Q: What chemical problem does this site pose for a nanobody?

A: The target, a thioredoxin family protein from Fulvivirga, presents mostly loops, where aromatic and aliphatic side chains lie among charged ones. A binder has to cover the greasy surfaces without stranding polar groups that give up their water. All structures and outcomes here are computed, and none is measured.

Q: The target sequence is: MKTLKNFSLVFILGLWAHIGCAQDQEEVKWHTNFNEALTEAKAEHKPILISFAGSDWCKPCIKLSKEVFDDSKFKDYAKENLVLMLADFPRLRKNQPDKDQIKANEALAAKYNKAGSFPLVVLIDSDEHVITQTGYQAGGSDNFISFLEKATEK

The starting nanobody is: QVQLQESGGGLVQPGGSLTLSCAASGYTDDILTMGWFRQAPGKENEGVAAINLILGRTTYADSVKGRFTISRDNAKDTVYLRMNSLKPEDTAIYYCASRRFPTIDFDEFDYWGQGTQVTVSS

The two are predicted to dock like this:
Amino acid sequence: MKTLKNFSLVFILGLWAHIGCAQDQEEVKWHTNFNEALTEAKAEHKPILISFAGSDWCKPCIKLSKEVFDDSKFKDYAKENLVLMLADFPRLRKNQPDKDQIKANEALAAKYNKAGSFPLVVLIDSDEHVITQTGYQAGGSDNFISFLEKATEK
Amino acid sequence: QVQLQESGGGLVQPGGSLTLSCAASGYTDDILTMGWFRQAPGKENEGVAAINLILGRTTYADSVKGRFTISRDNAKDTVYLRMNSLKPEDTAIYYCASRRFPTIDFDEFDYWGQGTQVTVSS
């Protein structure tokens, strides 16, 4: 009787720890397919934040990601308020996406990044109207969230 | 430290087509624009087409617009010039060129290839 009780307690505790660890690993989603981002935006009644980035050559783009997009305050804000869309334009051979993805990103930039600026962030509604746009902003995620909140008032 | 190698030139009849290739090798990581230039006998060197390697945006000389198409494949560090509806006036040595700036004009290219001959003749 003593050995059976000890095995049962250890087994239950092991299952609890495993389940708890799996639930803590969710991250905010960056879409790379615009039609999927648009479908989610319509379903959730959220604007789309489109980031035009050069992930392996654009220093201000890398800075924006580190100071804002990777920050937990921005991630929490985005989960509740945004659909995130990444249009990345890497330079290095090893970082090139497939040709269909390259064409899709170019088409998105032809519509929303006509000047070819990097970084460029464009906020659109679920009907694809431009709400606002910005480049790099200092002041971290607090300043960036304040900018987005002001742009989406009323 | 950057080498540009053109290929695909040759002799073609009026109305024919050719595709030129330019492979970049060496230290290519900071090349942001590539282009094609040409020099016909007795004429100045002129820009033909240029492409931004980041956005794929292009510009063309008026004389080739609608007939020539520039494209790039960054996975191969290569640009192409597809030349359709070729005319005797297109006869020239064609040069590939590159620079470290993303602008798509014909100014201030840093590195140049050796050139490839295109001859359009009956």

With each chain numbered sequentially rather than by an antibody scheme, how do they meet?

A: The binder's CDR2 lays I54 and L55 on the target's aromatic residues, while CDR1 hydrogen-bonds through its backbone to target R91. Framework residues R72, D73 and D77 add salt bridges.

Q: After I54->V, how well does the binder bind?

A: Probably less well than before. In CDR2, I54 rests against target W57, F89, R91 and F118. Valine is only one carbon shorter, yet no reliable binding pose emerges, which suggests that this carbon helps fill the space between them.

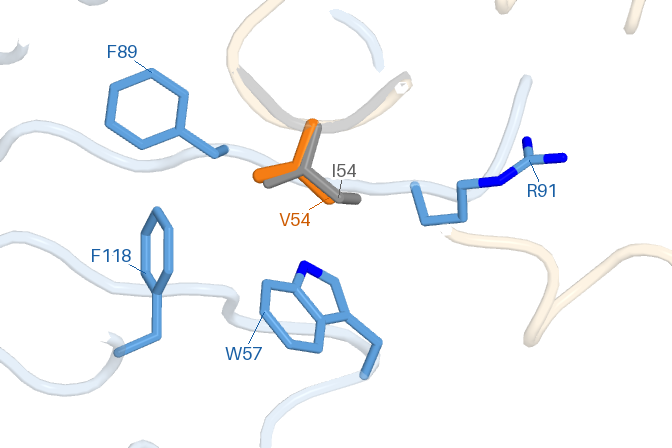
I54->V beside target W57, F89, R91 and F118, with the old side chain gray, the new one orange and target residues blue. These views use one predicted model apiece and draw its polar contacts as dashes; a bond that most other predictions lack is treated as absent in the text.

Q: Does D29->K improve affinity?

A: Yes, predicted affinity improves, and this design becomes the parent sequence. Both side chains at this CDR1 position lean on target L92, and binder A75 gains contact with target Q96. Lysine's longer hydrocarbon stem may suit leucine better, though the contacts do not settle the cause.

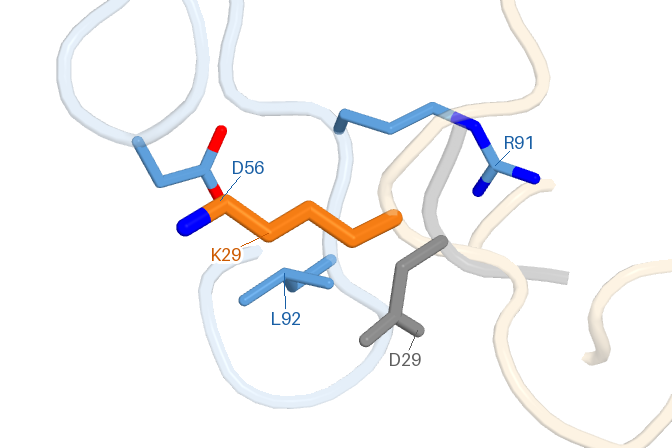
D29->K with target D56, R91 and L92.

Q: Would the binder bind better or worse after P102->L?

A: Better, by prediction, so the parent sequence takes this mutation too. The CDR3 proline has no consistent contact with the target, whereas leucine reaches target W57. Covering the flat face of a tryptophan is a plausible source of the gain.

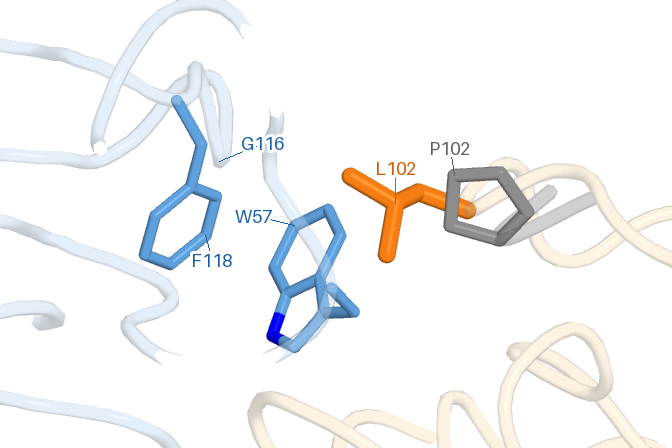
P102->L with target W57, G116 and F118.

Q: Is R57->F a downgrade from the parent sequence?

A: Yes, a large predicted downgrade. The binder's R57, in CDR2, hydrogen-bonds to the backbone of target A109, N113 and K114. Phenylalanine lies against K114 but cannot donate those bonds, which likely explains the loss. Binder N74 also loses contact with target Q96.

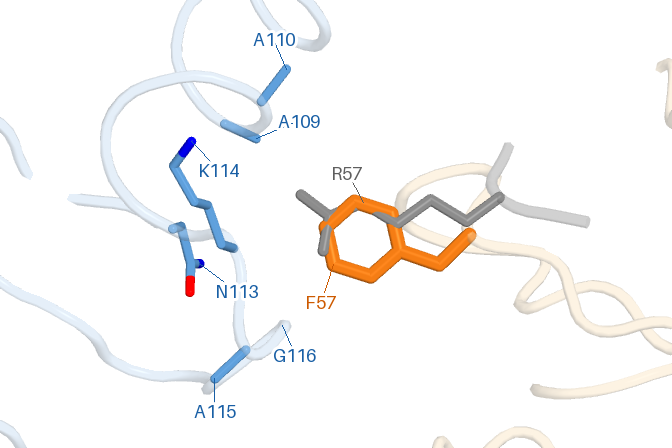
R57->F with target A109, A110 and N113 through G116.

Q: Is the L55->F design a better binder than the parent sequence?

A: No, it is predicted to be much poorer. L55 in CDR2 nestles against target F89, G116 and F118, and with phenylalanine the complex has no dependable pose. The rigid ring is presumably too bulky, however inviting the aromatic neighbours look.

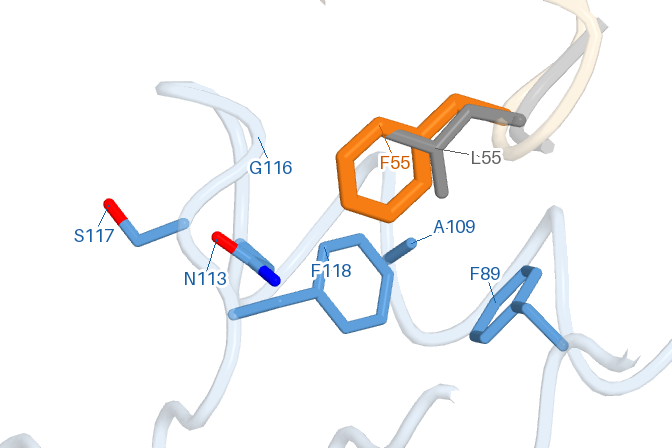
L55->F with target F89, A109, N113, G116, S117 and F118.

Q: Is T28->M expected to keep, gain or lose binding?

A: It is likely to keep it, and the parent sequence stays unchanged. In CDR1, T28's backbone hydrogen bond to target R91 gives way to methionine packing against R91 and L92. Binder K29 gains a hydrogen bond to the target's D56 backbone, and binder L32 meets R91. Extra contacts need not add up to an advantage.

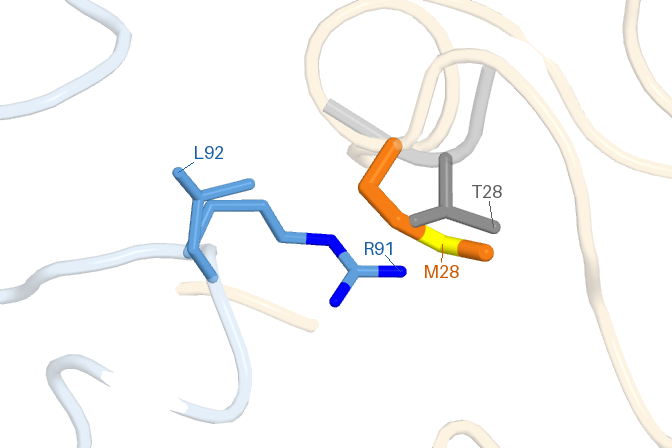
T28->M with target R91 and L92.

Q: How well does it bind after L102->F?

A: Probably less well than the parent sequence. Leucine's contact with target W57 disappears, and the CDR3 phenylalanine merely grazes target G116. Binder R57 gains packing against target K114, evidently too little to compensate. The ring seems unable to settle where leucine does.

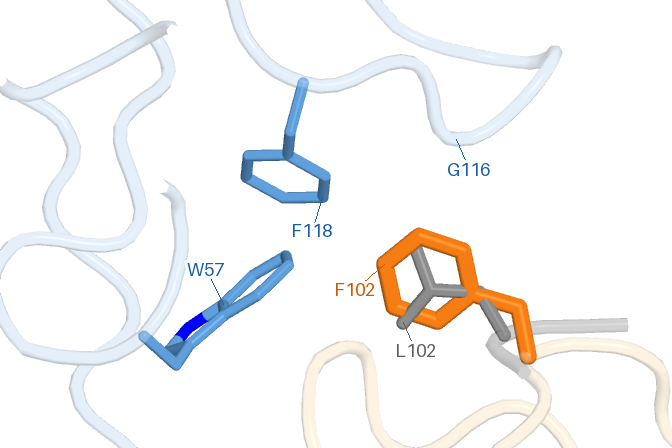
L102->F with target W57, G116 and F118.

Q: Does L32->I improve affinity?

A: No, predicted affinity drops sharply. L32 in CDR1 sits against target W57, and the isoleucine design finds no convincing pose. The two are isomers, so shape is the likely issue: isoleucine branches next to the backbone and may crowd the loop.

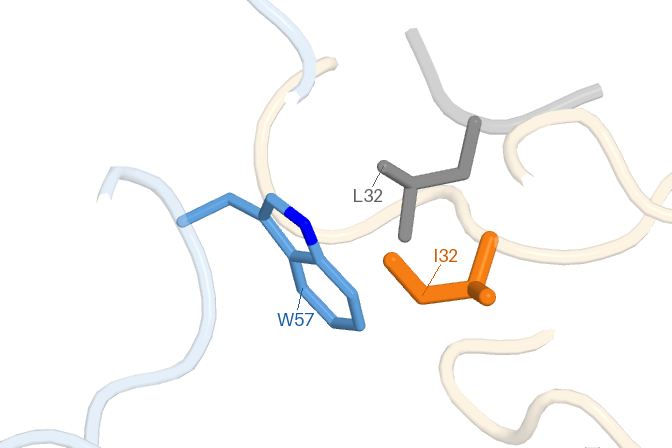
L32->I with target W57.

Q: Would binding be better or worse after G56->Y?

A: Much worse, the predictions say. This CDR2 glycine only brushes target E106. Tyrosine packs against E106, and binder R57 against target K114, but binder N74 comes away from target Q96. The loop may need glycine's backbone freedom, or the ring may displace the binder.

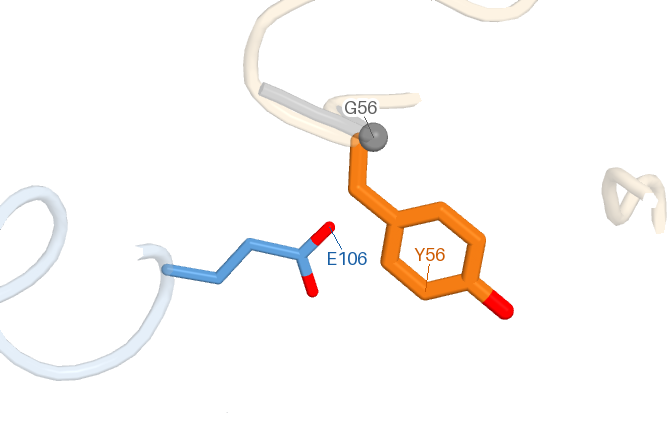
G56->Y with target E106.

Q: Should I31->N count as a downgrade?

A: No, it is a predicted upgrade and joins the parent sequence. I31 in CDR1 holds target R91 through a backbone hydrogen bond. Asparagine keeps that and adds a side-chain bond, while binder L32 gains contact with R91. An amide oxygen is a natural acceptor for arginine, which probably accounts for the benefit.

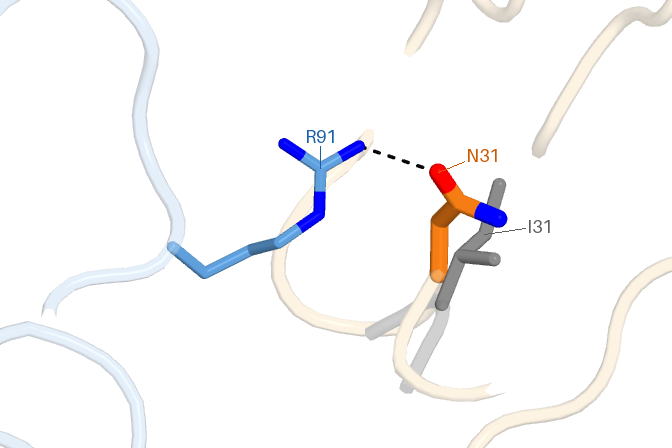
I31->N with target R91.

Q: Does L53->I make a better binder than the parent sequence?

A: No, a poorer one by prediction. Either residue at this CDR2 position rests on target R91, and binder N31 even gains packing there. The contacts leave the decline unexplained.

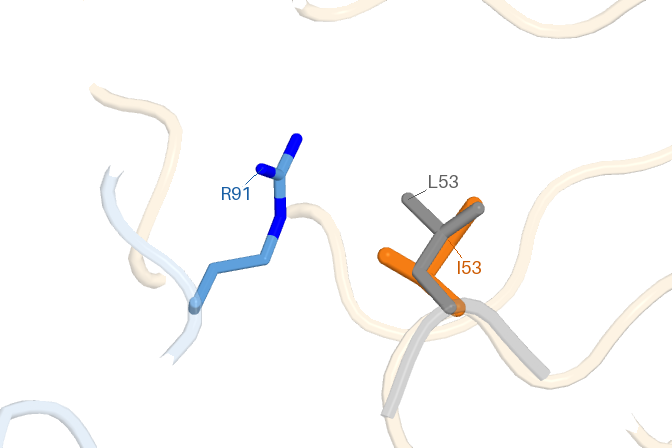
L53->I with target R91.

Q: Is L53->E likely to keep, gain or lose binding?

A: It is likely to lose a great deal. Leucine's packing against target R91 gives way to an unresolved pose, although glutamate might seem a good partner for arginine. Taken with isoleucine, this suggests the position needs leucine's shape as well as its nonpolar surface.

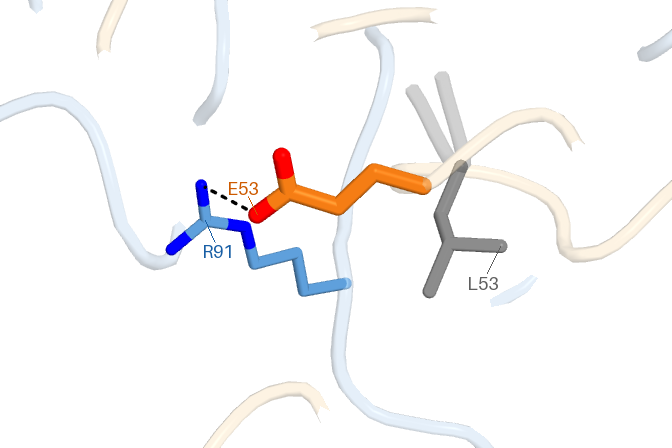
L53->E with target R91.

Q: After N31->L, how well does it bind?

A: Probably less well than before. The backbone bond to target R91 survives, but the side-chain bond goes, as does binder L32's contact with R91. Binder K29 newly touches target W57. Both leucine and isoleucine trail asparagine here, supporting a role for the amide.

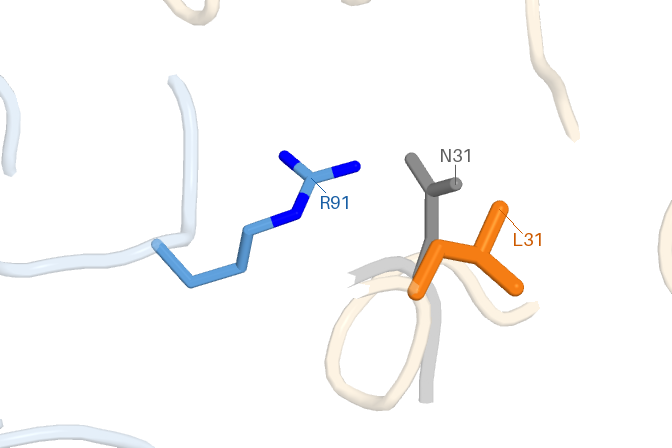
N31->L with target R91.

Q: Does I54->L raise affinity?

A: No, computed affinity falls steeply. Isoleucine's contacts with target W57, F89, R91 and F118 are replaced by no trustworthy arrangement. Leucine has the same volume, so branching appears to matter along with the length that valine lacks.

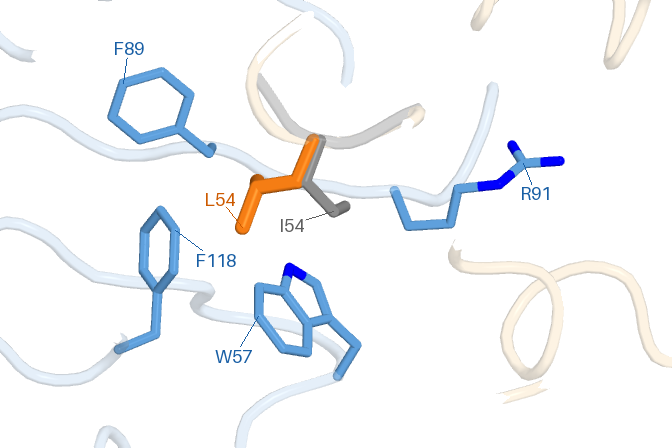
I54->L laid onto the parent sequence's pose, with target W57, F89, R91 and F118.

Q: Would the binder do better or worse with L102->Y?

A: Far worse, apparently. In the current parent sequence L102 touches both target W57 and F118, while tyrosine yields no credible pose. As with phenylalanine, a ring seems to fit badly, and the hydroxyl may add a polar group with no partner.

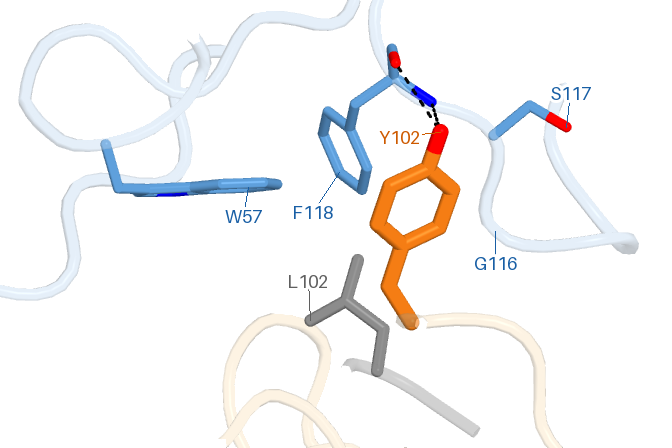
L102->Y with target W57, G116, S117 and F118.

Q: Is I54->Y a downgrade?

A: Yes, a severe one in the predictions. Tyrosine cannot be placed with confidence where isoleucine meets target W57, F89, R91 and F118. Smaller, rearranged and larger side chains all fall short, pointing to a closely fitted pocket.

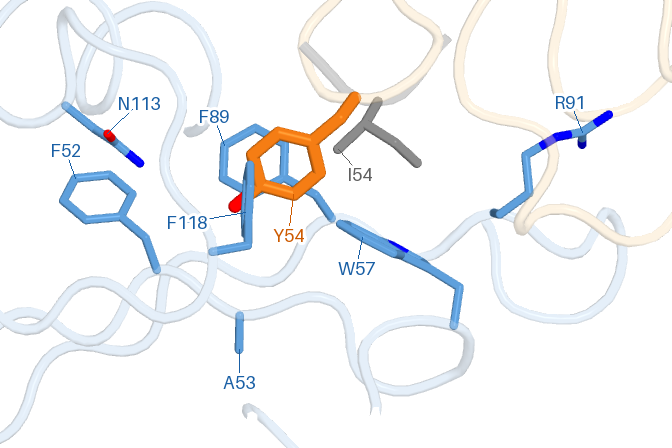
I54->Y laid onto the parent sequence's pose, with target F52, A53, W57, F89, R91, N113 and F118.

Q: Which design is best overall?

A: D29->K + P102->L + I31->N, which has a confidently modelled interface and is predicted to bind far better than the start.

Its sequence is: QVQLQESGGGLVQPGGSLTLSCAASGYTKDNLTMGWFRQAPGKENEGVAAINLILGRTTYADSVKGRFTISRDNAKDTVYLRMNSLKPEDTAIYYCASRRFLTIDFDEFDYWGQGTQVTVSS

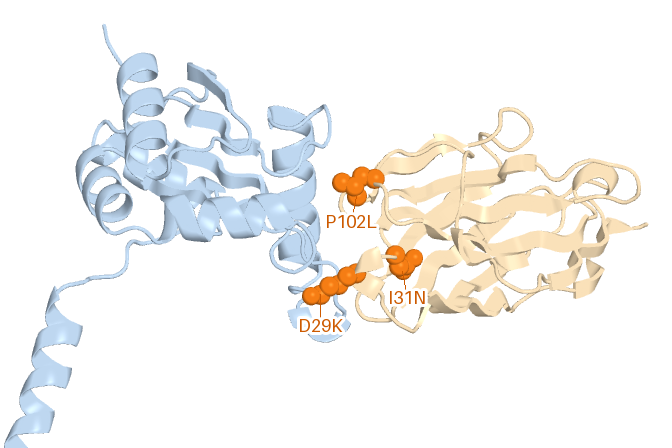
The whole final complex, with the target pale blue, the binder pale orange and side chains that differ from the start as orange spheres.

Q: What does this target want from a binder?

A: The predictions favor precisely shaped aliphatic side chains against the target's W57, F89 and F118: isoleucine at binder position 54 and leucine at 32, 55 and 102. Target R91 is best served by packing from binder L53 and hydrogen bonds from binder N31. The target backbone at A109, N113 and K114 suits a donor, supplied by binder R57.

They also favor lysine over aspartate at binder position 29 and glycine over tyrosine at 56, while 28 accepts threonine or methionine. The framework salt bridges, binder R72 to target E106 and binder D77 to target R91, persist, but their worth is untested.

What they disfavor is aromatic rings at binder positions 54 through 57 and 102, an acid at 53, greasy replacements at 31, and even the mild-looking exchanges of leucine and isoleucine at 32, 53 and 54.